The target was a transcription factor CBF/NF-Y/archaeal histone domain-containing protein from an Omnitrophica bacterium.

Target sequence: MSGINWDDKAKDIFDKVISNLPQFHRTIAEKLVKESAENLARDRNSSIVQEKDLVAAFFKEVPPAFKEMMRRLFNKLGIEYEE

Starting Fv, numbered sequentially along each chain: VH: QVQLPESGPRLVKPSETLSLTCSVSGESISNSLSYWTWIRQHPGKGLEWIGNIDFNGKTNYSPSLKTRLTISIDTSKNQFYLRLNSATAADTAVYYCARLALERDEGGRLTWLTYVWGQGTTVTVSS VL: DIVMTQSPLSLPVTPGEPASISCRSSQSLRERQVNNYSDWYLQKPGQSPQLLIYLDSIRLSGVPDRFSGSGSGTYFTLKISRVEAEDVGVYYCMQHPPGYNTFGQGTKVEIK

Computed backbone of the complex, before any changes:
């Protein structure tokens, strides 16, 4: 469906973060975060998903108790973020 | 509320196939954010994860059981199934169906991935 | 296959005292930049298992703060800072190897 492109850095970060989740969480997170990041990019009238859309999507879609684990993951992977 | 009653024969002879049905109500089994799961509890030995299936029919199986194990799904009946071939006494257990899914809070936000458990059904493998 | 070994298998406790349960996997799971993951369940008598700790150390809402989890590599721990009578039951660790979940044998916690 909607052919929105992903910036190479955003795609790389997405793959890194997803691969660090437990397997059954990966499938669910992949679907929800991908859709959310694409929607956020569209809401800013962008044809490209960027790192900022992806980071915002992760913090929007993960459970509140999981957010601290996501912050640690981003820090360990060297991913800069603003909440 | 999601309900997950298990059904099927409660006595299975050795070497025969153990077959169970989970009849899901309160939610569509076509939910792409859920894994439909079988877990069993052995007398005195505790819990053992068996396997799961998603609505597309993709399965994940416990390595210890996969050579004997088939999990299948029928979305039109809102049911999923367990078949365990070549049953032995070691397969005697309480069998649970369970849904692994994210929960939603009052605002519709996802919270955490948790199991909702069925009541459980005892299956005895005995001659 | 990943084998989860819990210790101890039986844990009689005195109310008010701390308790600790460990869980060790037989081999390292996939190499990761984040801690390996273990969940902890409690099955109270006559009840279905309930999740207490998620992804090593994340406590579910409504779970008392006397429960805490930690771990790295192949070794994971659940601690109860002050055991209460309502904490009796069987505790299971569960891990997330690729393609399946696996439970430890369980630790029966009971008041002595």
């Amino acid at each position: 469906m909607s052919g929105i492109n992903w910036d190479d850095k955003a795609k790389d970060i997405f793959d890194k973060v997803i691969s660090n989740l437990p397997q059954f969480h990966r499938t669910i997170a992949e679907k929800l975060v991908k859709e959310s990041a694409e929607n956020l990019a569209r809401d800013r009238n962008s044809s490209i998903v960027q790192e900022k859309d992806l980071v915002a999507a992760f913090f929007k879609e993960v459970p509140p108790a999981f957010k601290e684990m996501m912050r640690r993951l981003f820090n360990k992977l060297g991913i800069e973020y603003e909440e | 509320q999601v309900q997950l009653p298990e059904s099927g024969p409660r006595l299975v002879k050795p070497s025969e196939t153990l077959s169970l049905t989970c009849s899901v109500s309160g939610e569509s089994i076509s939910n792409s954010l859920s894994y439909w799961t079988w877990i069993r509890q052995h007398p005195g030995k505790g819990l053992e994860w068996i396997g799961n299936i998603d609505f597309n029919g993709k399965t994940n199986y416990s390595p210890s059981l996969k050579t004997r194990l088939t999990i299948s799904i029928d979305t039109s009946k809102n049911q999923f199934y367990l078949r365990l071939n070549s049953a032995t006494a070691a397969d005697t257990a309480v069998y649970y169906c369970a849904r692994l899914a994210l929960e939603r809070d009052e605002g519709g936000r996802l919270t955490w991935l948790t199991y909702v458990w069925g009541q459980g059904t005892t299956v005895t493998v005995s001659s | 296959d990943i084998v989860m070994t819990q210790s101890p298998l039986s844990l009689p406790v005195t109310p008010g005292e701390p308790a600790s349960i460990s869980c060790r996997s037989s081999q390292s799971l996939r190499e990761r930049q984040v801690n390996n993951y273990s969940d902890w369940y409690l099955q109270k008598p006559g009840q279905s298992p309930q999740l207490l700790i998620y992804l090593d150390s994340i406590r579910l809402s409504g779970v008392p703060d006397r429960f805490s989890g930690s771990g790295s590599g192949t070794y994971f721990t659940l601690k109860i800072s002050r055991v209460e009578a309502e904490d009796v039951g069987v505790y299971y660790c569960m891990q997330h190897p690729p393609g399946y979940n696996t439970f430890g044998q369980g630790t029966k916690v009971e008041i002595k």

All structures and mutation effects here came from computational prediction, and none was measured.

## Candidate 1: VH L113S

VH L113, in CDR-H3, rested against target F24 and H25. Replacing it with serine gave a large loss in predicted affinity. The complex could not be modelled reliably, so the new contacts were unknown. A small polar side chain probably could not cover those rings as leucine had.

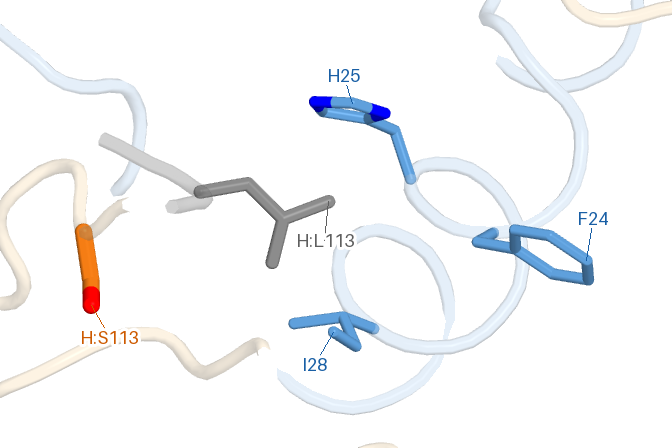
VH L113S overlaid on the earlier pose near target F24, H25 and I28, with the old side chain gray, the new one orange and target residues blue. Only one of the repeated predictions is pictured each time, with dashes for its possible hydrogen bonds; the text follows the consensus of the predictions, so the two can differ.

## Candidate 2: VH T111S

VH T111, also in CDR-H3, only grazed target P63. The mutation was predicted to be neutral for binding and was not kept. Serine grazed P63 too, suggesting that threonine's extra methyl group contributed little.

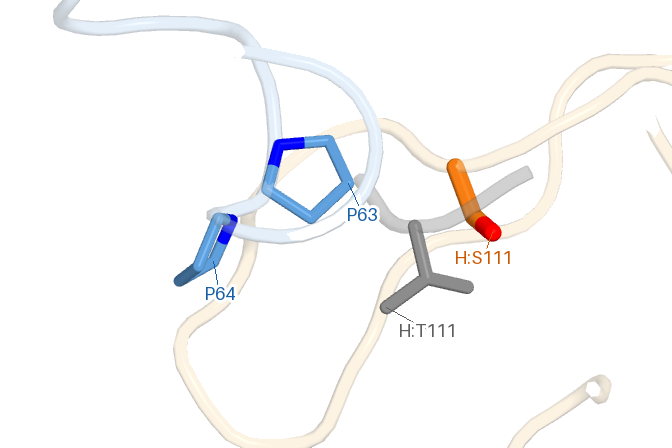
VH T111S beside target P63 and P64.

## Candidate 3: VL N35M

VL N35, in CDR-L1, had no consistent contact with the target. Methionine there was predicted to make the Fv bind far better, and this became the reference.

M35 lay against target M69, R72, L73 and K76. Its long, flexible, nonpolar side chain plausibly suited a helical patch formed by methionine, leucine and the aliphatic stems of two basic residues. The Fv also repositioned, with VH L102 gaining target F24 and H25 while VH W49, N52 and N60 left F24.

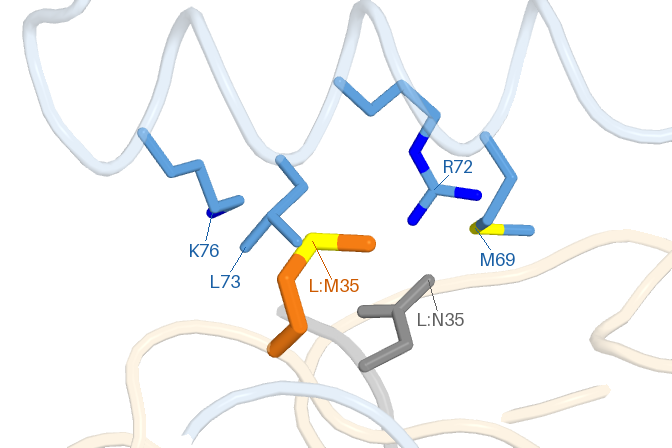
VL N35M with target M69, R72, L73 and K76.

## Candidate 4: VL Q33R

VL Q33, in CDR-L1, hydrogen-bonded to the backbone of target S19. Under Q33R, the predicted interface became much weaker. Arginine only brushed S19 and N20, and the Fv moved. The longer, charged side chain likely could not reproduce the amide's hydrogen-bond geometry.

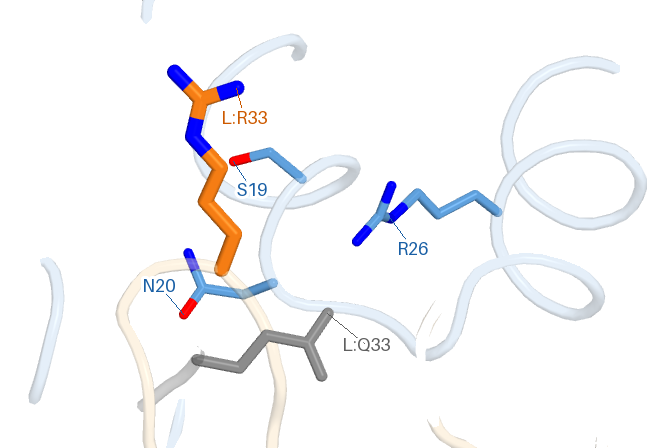
VL Q33R near target S19, N20 and R26, with the old binder overlaid on the new pose.

## Candidate 5: VH L33V/VL P98Q

VH L33, in CDR-H1, contacted target I28, while VL P98, in CDR-L3, skimmed R26. Benchmarked against the reference, the pair ranked far lower for predicted binding.

V33 reached target I28 and K31, Q98 lightly touched Q23 and R26, and the binding orientation changed. Shortening the leucine or losing proline's loop constraint could have been responsible, but neither was tested alone.

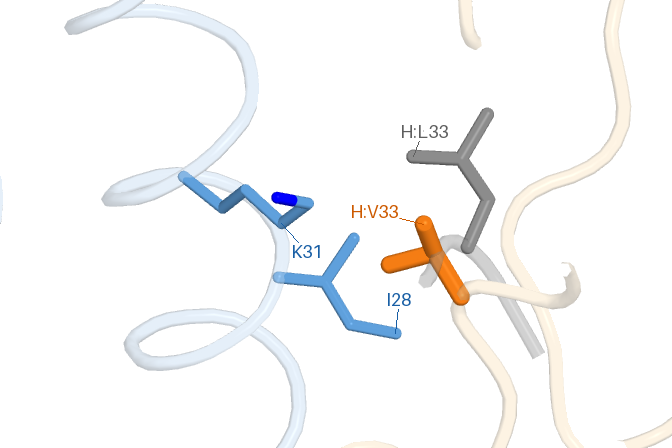
VH L33V near target I28 and K31, with the old binder overlaid on the new pose.

## Candidate 6: VL Y54G

Framework residue VL Y54 hydrogen-bonded to target H25 and lay against H25 and F66. With glycine, the Fv was predicted to bind about as before, and the reference stayed.

G54 lost those contacts. The Fv resettled, with VH W49, N52 and N60 regaining target F24 as VH L102 left F24 and H25. That exchange may have compensated, and it showed that a well-connected residue could be dispensable.

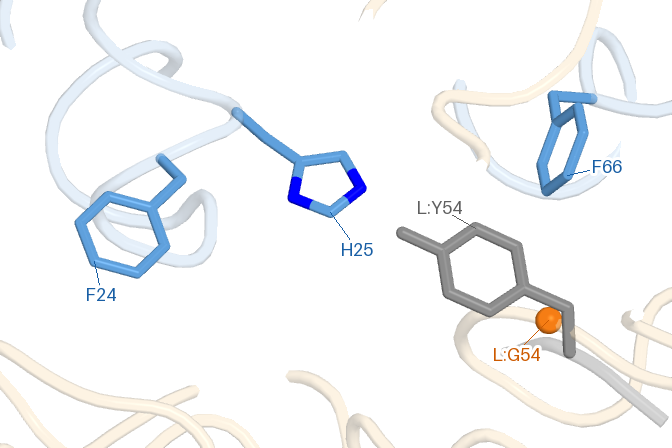
VL Y54G with target F24, H25 and F66.

## Candidate 7: VH L102V/VL Y100V

VH L102, in CDR-H3, touched target F24, H25, I28 and F66, whereas VL Y100, in CDR-L3, had no lasting target contact. Together the mutations lowered predicted affinity.

Neither valine engaged the target, and the VL Q33 bond to target S19 and the VL D56 contact with target M69 disappeared. Valine was probably too short for leucine's hydrophobic site, though Y100V may also have mattered.

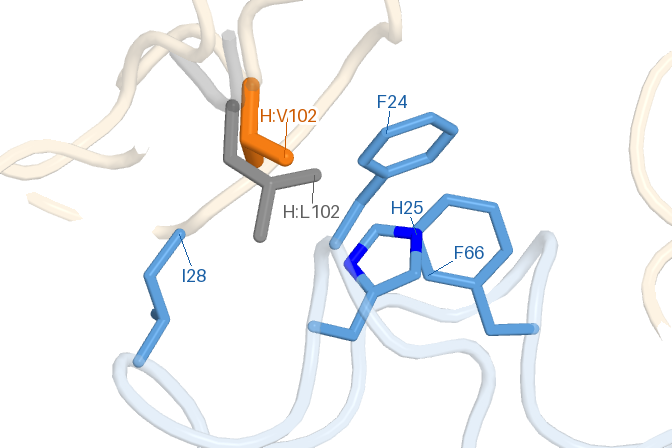
VH L102V with target F24, H25, I28 and F66.

## Candidate 8: VH F55D/VL Y100Q

VH F55, in CDR-H2, made glancing contact with target T27, and VL Y100 again stood clear of the target. The combination was predicted to be strongly unfavorable for binding.

D55 had no regular partner, Q100 grazed target F24, and the Fv shifted. Such sparse contacts did not explain the loss, although either aromatic ring might have supported its loop's shape.

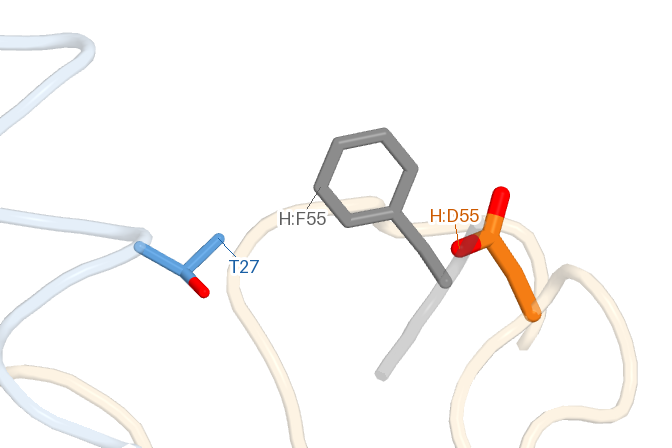
VH F55D beside target T27.

## Candidate 9: VL Y54F/I58Q

VL Y54 engaged target H25 and F66, and VL I58, in CDR-L2, covered A65 and F66. Changing both made the modelled Fv bind far worse.

In the altered pose, F54 lost its target contacts and Q58 kept only A65. Since Y54G had been tolerated, the suspect was a polar glutamine replacing isoleucine beside F66, but the pairing left that unproven.

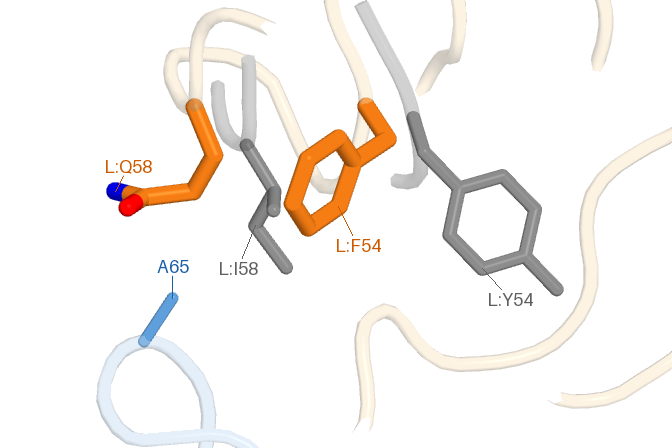
VL Y54F/I58Q near target A65, with the old binder overlaid on the new pose.

## Candidate 10: VH L110V/VL Y100H

VH L110, in CDR-H3, spanned target L32 and P63, while VL Y100 had no direct partner. Under this pair, the computed interface became weaker.

V110 retained P63 but fell short of L32, and H100 stayed off the target. The same VL Q33 and D56 contacts vanished as in candidate 7, so replacing Y100 may have disturbed the VL loops, on top of any cost from the shorter VH side chain.

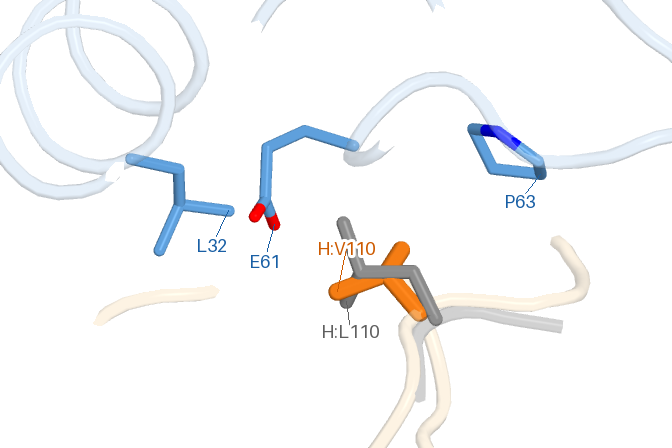
VH L110V with target L32, E61 and P63.

## Candidate 11: VH Y35V/T111S

VH Y35, in CDR-H1, lay against target Q23 and F24 and hydrogen-bonded to T27 and the Q23 backbone. VH T111 grazed P63. The double mutant ranked above the reference for predicted binding and replaced it.

V35 kept only F24, and S111 still grazed P63. T111S had been neutral in the starting Fv, making Y35V the likelier contributor. Losing hydrogen bonds did not explain a gain, but a compact hydrophobic side chain may have accommodated F24 more easily.

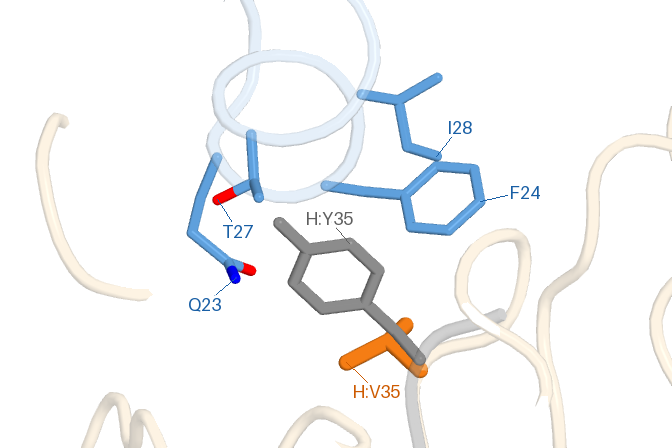
VH Y35V with target Q23, F24, T27 and I28.

## Candidate 12: VH Y115L/VL G99N

Neither VH Y115, in CDR-H3, nor VL G99, in CDR-L3, consistently touched the target in the reference. Carrying both mutations, the Fv was predicted to bind more readily and became the new reference.

L115 remained away from the target, and N99 just brushed R26. The contacts gave no clear explanation, and neither mutation could be credited alone.

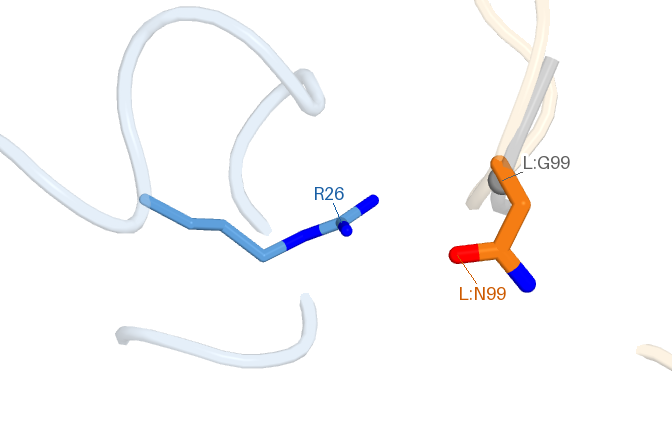
VL G99N beside target R26.

## Candidate 13: VL Y54G/L55Y

VL Y54 still engaged target H25 and F66, and its CDR-L2 neighbor L55 sat against P22. This variant showed a large drop in predicted affinity.

G54 lost contact, while Y55 reached target P22, H25, F66 and M69 and hydrogen-bonded to H25. Elsewhere, VH D54 gained target T27, but VH L33 lost I28 and VL M35 lost K76. The bulky ring may have disturbed the wider fit, although Y54G had been neutral only in an earlier background.

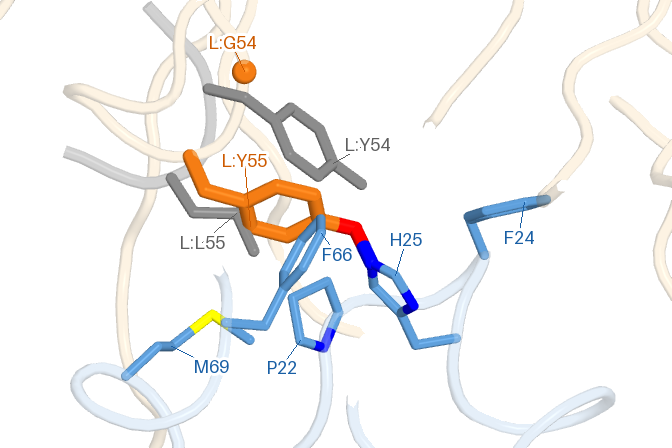
VL Y54G/L55Y with target P22, F24, H25, F66 and M69.

## Candidate 14: VH R109K

VH R109, in CDR-H3, hydrogen-bonded to the backbone of target K60 and sat near the like-charged K67. Lysine was computed to be neutral for binding and was not adopted. It bonded to the K60 and V62 backbones and touched P64, suggesting that either long basic side chain could serve.

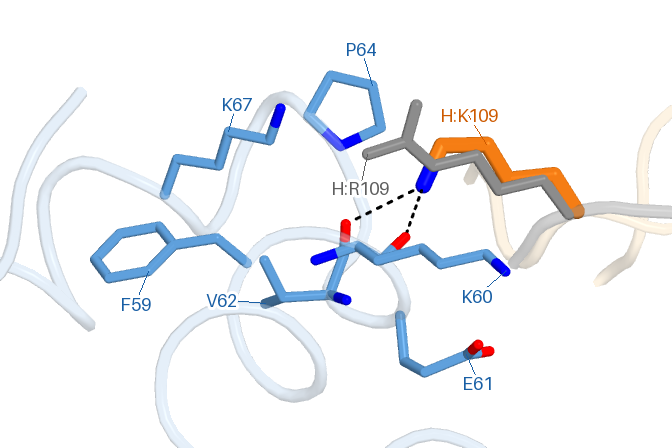
VH R109K with target F59, K60, E61, V62, P64 and K67.

## Candidate 15: VH L102I/VL Y54R

VH L102 contacted target F24, H25, I28 and F66, sharing H25 and F66 with VL Y54. The two mutations were predicted to make the Fv bind worse.

I102 retained only F24 and I28, while R54 kept a hydrogen bond to H25 and contact with F66. As with valine, branching close to the backbone may have limited the reach of VH position 102, though the arginine's effect was not isolated.

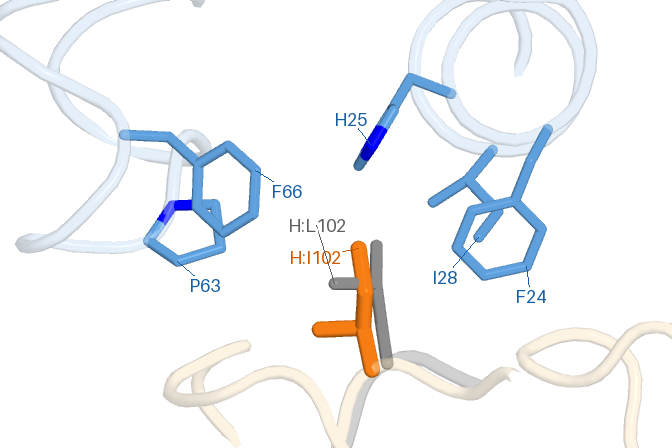
VH L102I with target F24, H25, I28, P63 and F66.

## What the predictions favored

Candidate 12 was the best design, carrying VH Y35V/T111S/Y115L and VL N35M/G99N. It ranked far above the start for predicted binding, with a confidently modelled interface.

Final sequence: VH: QVQLPESGPRLVKPSETLSLTCSVSGESISNSLSVWTWIRQHPGKGLEWIGNIDFNGKTNYSPSLKTRLTISIDTSKNQFYLRLNSATAADTAVYYCARLALERDEGGRLSWLTLVWGQGTTVTVSS VL: DIVMTQSPLSLPVTPGEPASISCRSSQSLRERQVMNYSDWYLQKPGQSPQLLIYLDSIRLSGVPDRFSGSGSGTYFTLKISRVEAEDVGVYYCMQHPPNYNTFGQGTKVEIK

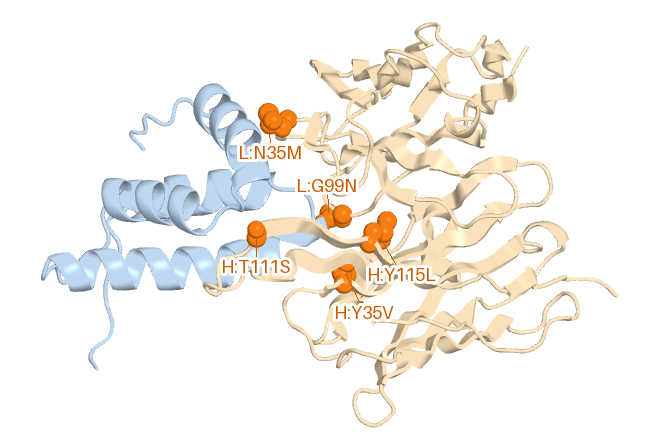
The final complex, with the target pale blue, the binder pale orange and side chains that differ from the start as orange spheres.

The predictions favored nonpolar cover for target F24, H25, I28 and F66, supplied by leucines at VH 33, 100, 102 and 113, compact VH V35 and VL I58. VH L110 extended that cover to target L32 and P63. The clearest gain came from a flexible hydrophobic side chain, methionine, at VL 35 against the target's R72, L73 and K76 patch.

Among polar contacts, the predictions favored glutamine at VL 33 for the target S19 backbone and accepted arginine or lysine at VH 109. The final model also paired VH N52 and N60 with target Q23, and VL D56 with target R72.

The clearest mutations to avoid were VH L113S and VL Q33R. Evidence from pairs also argued against shorter or beta-branched replacements for the interface leucines, a polar VL 58, a bulky VL 55, and replacing VH F55, VL P98 or VL Y100. Extra contacts alone did not ensure better predicted binding.